Design review of a nanobody against a thiol-disulfide oxidoreductase

An aspartate stands out at this site, a negative charge on a helix right beside a strand of leucine and isoleucine side chains. The target is a thiol-disulfide oxidoreductase from a Halobacteriovoraceae bacterium, and the binder is a nanobody.

Target: MKKGKILYDSYCKVCNLEIEHYKKIDENNFFEYVDIMGEGFEAKAYNLKTEQVHKYFHVINNENQILIGVDAFAYIWNQLDTFPILQRMYHNKIGNLILNLGYKFFVRFRKYLPRKKCDDNYCNI

Starting nanobody: QVQLVETGGGLVQPGGSLRLSCTASGFTFSVDYMTWYRQAPGKQRELVAVIVVSIDYINYTDSVRGRFTISRDNTKNMVYLQMNSLKPEDTAVYYCNVGYSESWGQGTQVTVSS

Folding the sequences together gives this model.
Amino acid sequence: MKKGKILYDSYCKVCNLEIEHYKKIDENNFFEYVDIMGEGFEAKAYNLKTEQVHKYFHVINNENQILIGVDAFAYIWNQLDTFPILQRMYHNKIGNLILNLGYKFFVRFRKYLPRKKCDDNYCNI
Amino acid sequence: QVQLVETGGGLVQPGGSLRLSCTASGFTFSVDYMTWYRQAPGKQRELVAVIVVSIDYINYTDSVRGRFTISRDNTKNMVYLQMNSLKPEDTAVYYCNVGYSESWGQGTQVTVSS
Repeated sequence: MKKGKILYDSYCKVCNLEIEHYKKIDENNFFEYVDIMGEGFEAKAYNLKTEQVHKYFHVINNENQILIGVDAFAYIWNQLDTFPILQRMYHNKIGNLILNLGYKFFVRFRKYLPRKKCDDNYCNI
Repeated sequence: QVQLVETGGGLVQPGGSLRLSCTASGFTFSVDYMTWYRQAPGKQRELVAVIVVSIDYINYTDSVRGRFTISRDNTKNMVYLQMNSLKPEDTAVYYCNVGYSESWGQGTQVTVSS
């Protein structure tokens, strides 16, 4: 069976807390967790640009569809049956707008969040 | 459940242009995220373009970058794919999708032939 793929940033401490939660509840190993900071990672293998993969959250579902941002998170929540209040918000017109605005601000202000110490060119993505 | 209808395909000469349209219904609050895929005979469905308006995210597969433009009209739940400088390699059935929907429409055939 084809696994979905979660492309995550292991250097983002807040992001890692969320990803570790998903790993714990993903009892059936529905997802493969792909670290975009990993030495062998190639965005082109997923038909994505490197700068976009570092800027936005991406999930590839089991039908090879590329999901980004809030839609990527909502897909995970649905597949892992977690965060039911956020799932209800996603399916509500006003709630969906709130989630998307929140994500927009997260992307805009991500650089102020705690990160692992880094000497690479990718520390400011 | 989401209903997707693709239109605007046809036969066109190399170098020509087409404008594809997609109407999405039954799932209106996730129309901020819209995609185009294509599938040539004997090949897997591949991403062509994606747009997420709320975060200004647009991406294209390398083979169409600079030639195709994705856009949308939220008031009508419509997404468009403007296809310029068409090549025989662009021949495929084109499909749209919205949000994380796993439902597909019938698609619209694009044939680029001299």

The aspartate is the target's Asp71, and its strand neighbours are Ile66, Leu67 and Ile68. Numbering is sequential along each chain and follows no antibody scheme. All structures and binding outcomes here are computed, not measured. Each round alters the nanobody and is compared with the baseline, the best design so far.

Round 1. Tyr57Trp enlarges a CDR2 residue that hydrogen-bonds to the target's Gln52 and His58 and packs against Tyr56 and Ile68. In its presence, predicted binding is greatly diminished. No reliable pose emerges, perhaps because the indole fits poorly where the tyrosine lay.

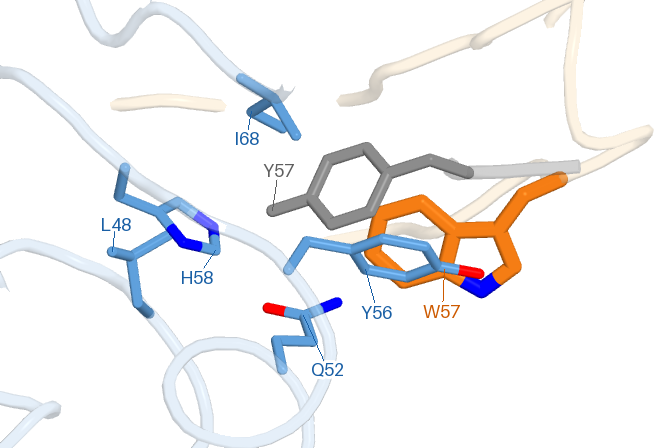
Tyr57Trp near the target's Gln52, Tyr56, His58 and Ile68, with the old side chain gray, the new one orange and target residues blue. Here and below, any dashes link polar atoms that lie close in one sampled model; a bond that most other predictions lack is treated as absent in the text.

Round 2. Asn97Asp puts a charge on a CDR3 residue that only grazes the target's Gln65. This form is predicted to grip much less tightly. It has no dependable pose, and so faint an original contact does not explain the loss.

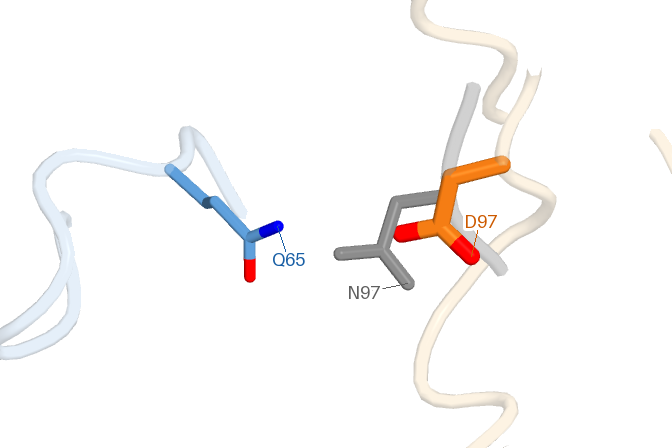
Asn97Asp beside the target's Gln65.

Round 3. Glu102Gln neutralizes a CDR3 residue lying loosely against the target's Asn61, Asn62, Glu63, Gln65 and Tyr75. Here predicted binding gets much better, and the variant becomes the baseline. Gln102 hydrogen-bonds to Asn62 and Glu63, although the binder's Phe29 and Leu47 lose some packing. The amide probably relieves repulsion from Glu63 while supplying a hydrogen-bond donor.

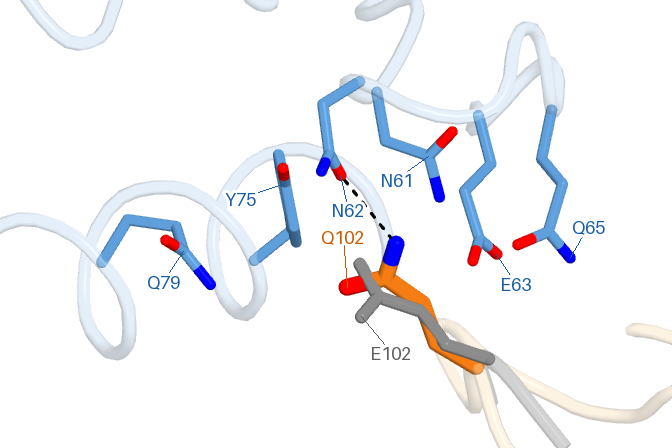
Glu102Gln near the target's Asn61, Asn62, Glu63 and Gln65.

Round 4. Ile55Val + Tyr100Lys + Ser101Lys spans CDR2 and CDR3. Ile55 packs against the target's Tyr56, Tyr103 and Lys104. Tyr100 lies among Leu67, Ala74, Tyr75, Asn78 and Tyr90 and hydrogen-bonds to His91, while Ser101 bonds through its backbone to Gln65. With these substitutions, modelled binding falls sharply. Lys100 forms a salt bridge with Asp71 but abandons the tyrosine's pocket, Val55 loses Lys104, and Lys101 has no stable contact. The salt bridge apparently cannot offset the combined losses.

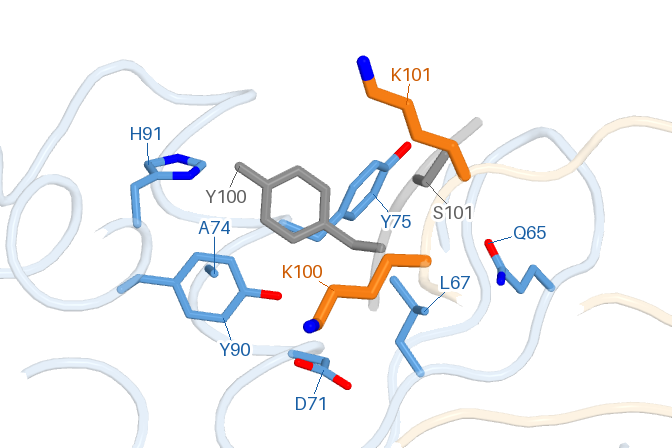
Tyr100Lys + Ser101Lys near the target's Gln65, Leu67, Asp71 and Tyr90.

Round 5. Ser54Trp + Tyr100Ile + Ser101Thr changes the same two CDR3 positions and a CDR2 serine that hydrogen-bonds to the target's Asn100. This form is expected to hold far less tightly. Trp54 trades that bond for packing on the target's Leu97 and Asn100, Ile100 reaches only Leu67, Asp71 and Tyr90, and Thr101 scarcely meets Gln65. As in round 4, the binder's Gln102 loses its hydrogen bonds, and no single substitution can be blamed.

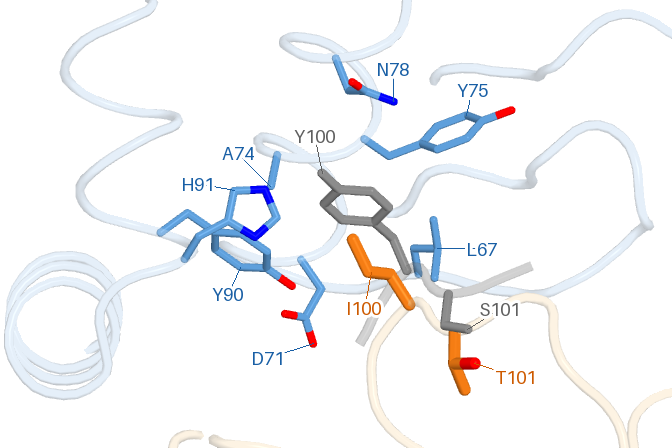
Tyr100Ile + Ser101Thr near the target's Leu67, Asp71, Tyr90 and His91.

Round 6. Val50Ser makes a CDR2 residue that brushes the target's Ile68 smaller and polar. Predicted binding gets better, and Ser50 joins the baseline. The serine is just as marginal a contact, but the binder's Tyr33 now packs on the target's Ile66, so the benefit may be indirect.

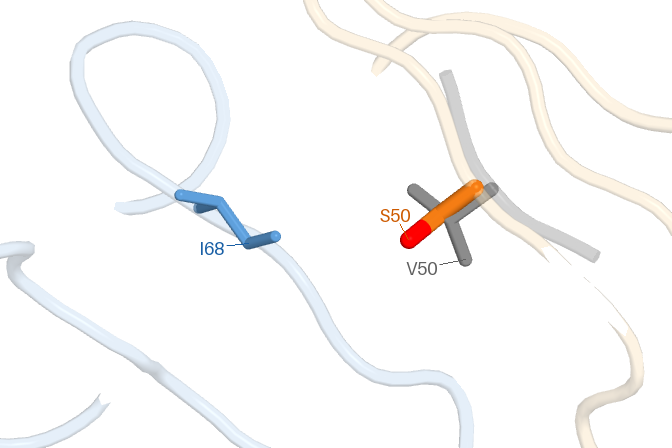
Val50Ser beside the target's Ile68.

Round 7. Ser101Thr, now alone, adds a methyl group to the residue whose backbone bonds to the target's Gln65. In its presence, computed binding is strongly diminished. That bond disappears, and a new one from the binder's Asn97 to Gln65 does not make up for it. Branching next to the backbone may disturb CDR3.

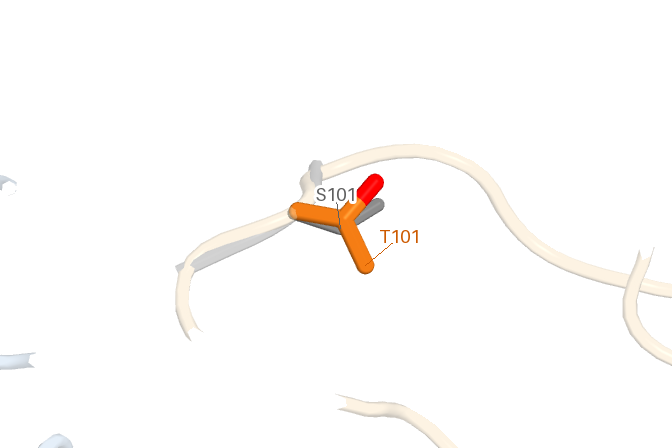
Ser101Thr, with no target residue close enough to draw.

Round 8. Tyr33Lys + Tyr57Asp + Gly99Asp introduces a charge into each CDR. Tyr33 bonds to the backbone of the target's Ile66 and packs on it, Leu67, Ile68 and Asp71. Tyr57 rests on Gln52, Tyr56 and Ile68, and Gly99 skims Leu67, Asp71 and Tyr90. This form is predicted to grip far more weakly. No credible pose is found, plausibly because the charges face largely nonpolar surface and Asp99 would approach Asp71.

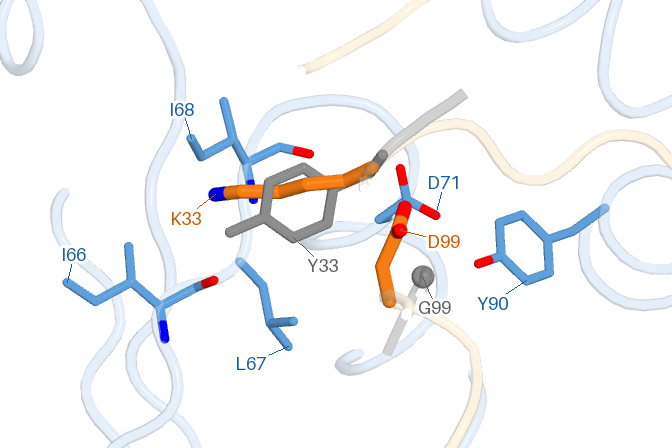
Tyr33Lys + Gly99Asp, laid onto the baseline pose, near the target's Ile66, Leu67, Ile68, Asp71 and Tyr90.

Round 9. Asn97Ser shortens the CDR3 residue at the edge of the target's Gln65. Predicted binding gets much worse. Ser97 actually gains a hydrogen bond to Gln65, so the contacts offer no explanation. Taken with round 2, this suggests the asparagine may help shape the loop.

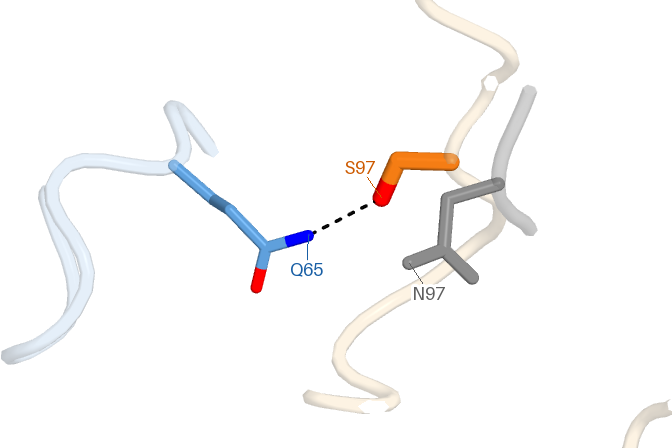
Asn97Ser beside the target's Gln65.

Round 10. Ser101Val places a nonpolar side chain at the backbone contact with the target's Gln65. With valine present, modelled binding is greatly reduced. The bond survives this time, so its loss cannot be the common cause. Valine and threonine share a branched shape, which may be what this position tolerates poorly.

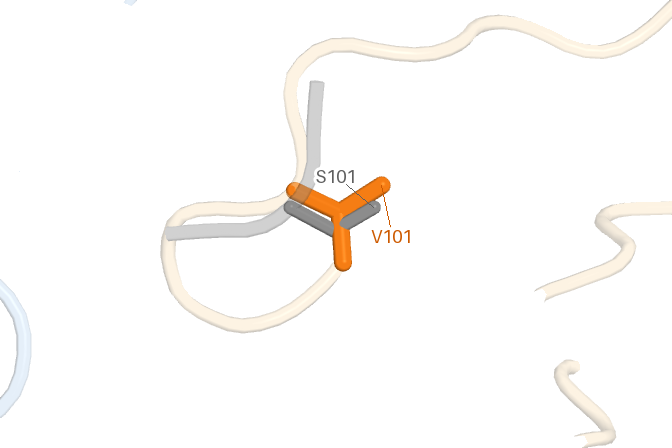
Ser101Val, with no target residue near enough to be shown.

Round 11. Tyr57Gln swaps the ring lying on the target's Gln52, Tyr56 and Ile68 for a flexible amide. The Gln57 form is predicted to grip much less tightly. It finds no reliable pose. Since tryptophan also fares badly, the site seems to favor tyrosine's particular size and shape.

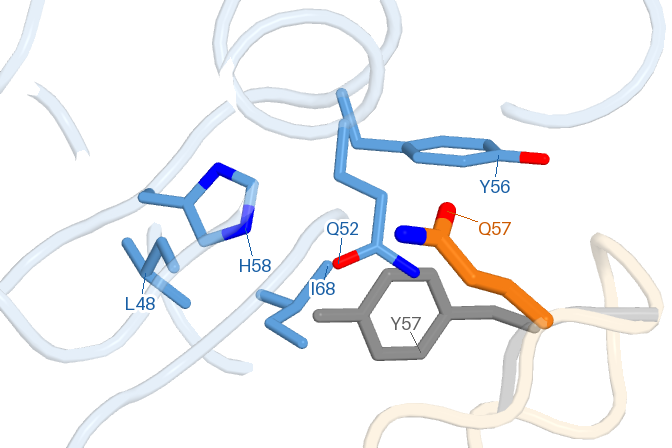
Tyr57Gln, laid onto the baseline pose, near the target's Gln52, Tyr56, His58 and Ile68.

Round 12. Gln102Glu restores the acid where glutamine bonds to the target's Asn62 and packs on Glu63. Expected binding gets far worse. Glu102 makes only glancing contacts, and the binder's Ile55 loses its backbone bond to the target's Tyr56. This mirrors round 3 and supports repulsion from Glu63 as the reason.

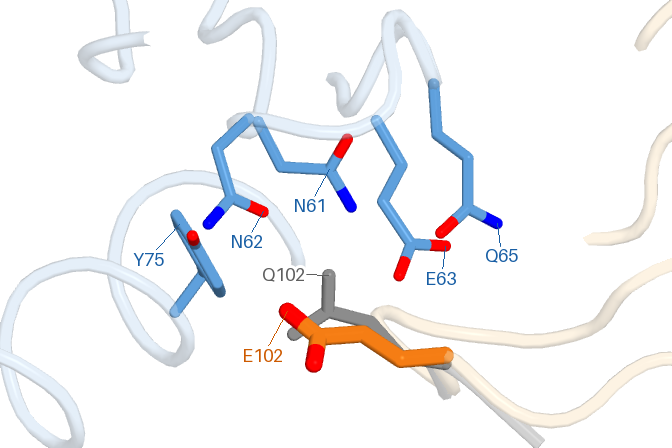
Gln102Glu near the target's Asn62, Glu63 and Gln65.

Round 13. Tyr57Asn + Asn59His + Ser101Asp replaces the same CDR2 tyrosine, a nearby asparagine grazing the target's Asn47 and Leu48, and the serine bonded to Gln65. With all three, predicted binding is severely diminished. There is no trustworthy pose. Earlier single substitutions make positions 57 and 101 both suspect, while His59 cannot be judged separately.

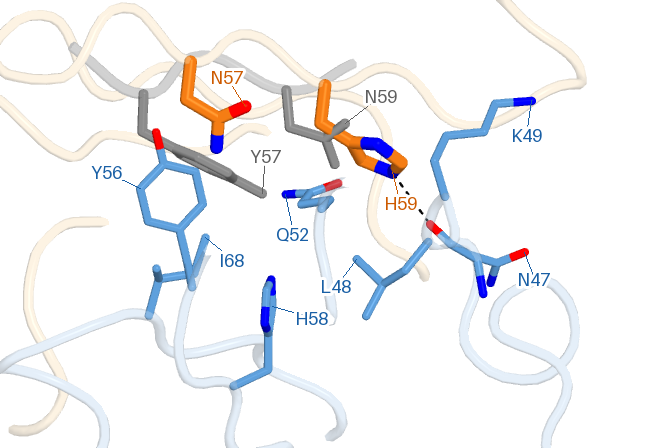
Tyr57Asn + Asn59His near the target's Asn47, Leu48, Gln52, Tyr56 and His58.

Round 14. Tyr33Leu removes the CDR1 ring that bonds to the backbone of the target's Ile66 and packs along the strand and on Asp71. The Leu33 form is predicted to grip more tightly and becomes the baseline. Leucine gives up Ile66, keeps the other packing and bonds through its backbone to Asp71. The binder's Val52 and Tyr57 gain packing on Ile68 and His58 respectively, suggesting that the smaller side chain lets CDR2 settle closer.

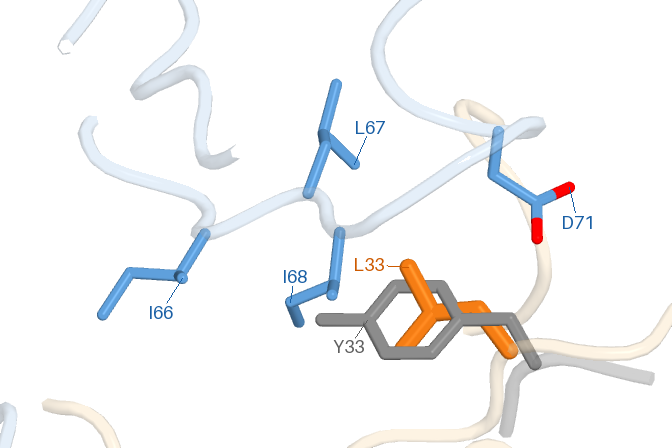
Tyr33Leu against the target's Ile66, Leu67, Ile68 and Asp71.

Round 15. Val31Asn + Leu33Trp + Gln102Asn alters a CDR1 valine with no stable contact, the newly placed leucine, and the glutamine bonded to the target's Asn62 and Glu63. Computed binding gets much worse. Trp33 packs on Ile66 and Leu67 but loses Ile68 and Asp71, and neither asparagine holds a contact. Excess bulk at 33 and insufficient reach at 102 may both contribute.

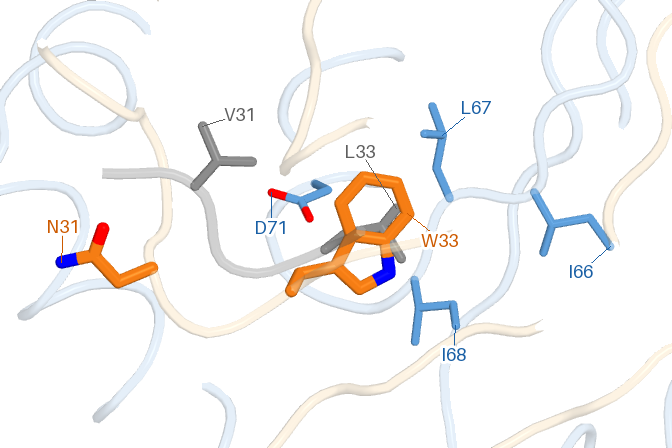
Leu33Trp + Val31Asn, shown with the target's Ile66, Leu67, Ile68 and Asp71.

Round 16. Ser30Asp + Asp32Gln + Ser50Val moves an acid along CDR1 and reverses round 6. Ser30 grazes the target's Asn96, Asp32 packs on its Asn100, and Ser50 brushes Ile68. In their presence, predicted binding is enhanced, and all three are kept. Asp30 lies loosely by Lys93 and Gln32 by Asp71, while Val50 packs on Ile66. The binder's Thr28 gains a bond to the backbone of His91, though Leu33 loses its Ile68 contact and its bond to Asp71. Better charge matching is plausible, but no substitution is isolated.

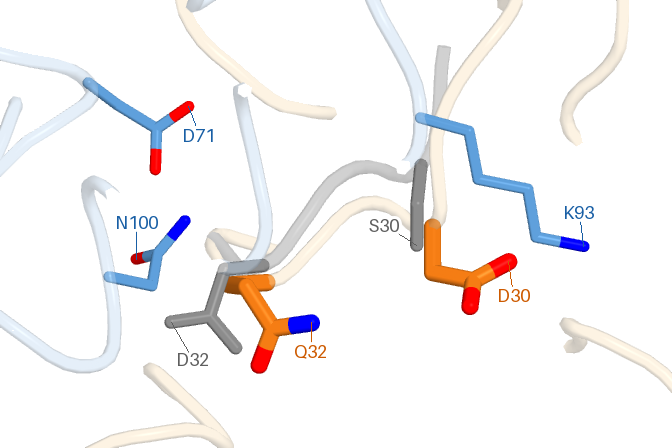
Asp32Gln + Ser30Asp near the target's Asp71, Lys93 and Asn100.

The round 16 design is the best overall, with a confidently modelled interface and predicted binding far above the start. It carries Ser30Asp + Asp32Gln + Tyr33Leu + Glu102Gln.

Final nanobody: QVQLVETGGGLVQPGGSLRLSCTASGFTFDVQLMTWYRQAPGKQRELVAVIVVSIDYINYTDSVRGRFTISRDNTKNMVYLQMNSLKPEDTAVYYCNVGYSQSWGQGTQVTVSS

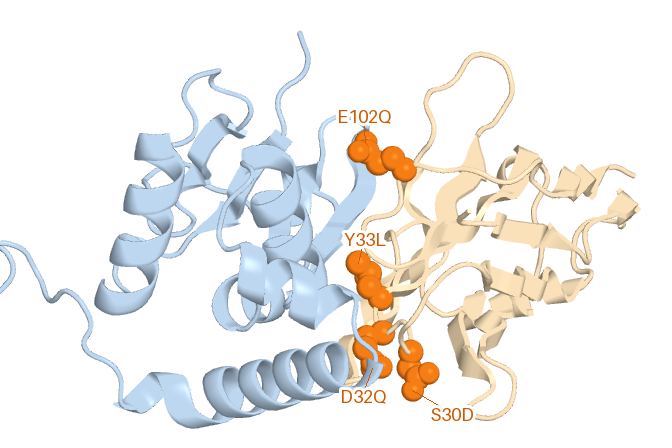
The final complex, with the target pale blue, the binder pale orange and side chains that differ from the start as orange spheres.

The predictions favor a binder that covers the target's Ile66, Leu67 and Ile68 with modest nonpolar side chains, notably leucine at 33. They favor tyrosine at 57, against Gln52, Tyr56 and His58, and glutamine at 102, bonding to Asn62 and Glu63. Asn97 and Ser101 are best retained despite their sparse contacts. Tyr100 in the pocket by Tyr90 and His91, and Ile55 against Tyr103 and Lys104, also carry the interface, though both were replaced only in combinations. Position 50 takes serine or valine depending on context. The changes to avoid are an acid facing Glu63, branching at 101 and, less certainly, giving up aromatic packing for a salt bridge with Asp71.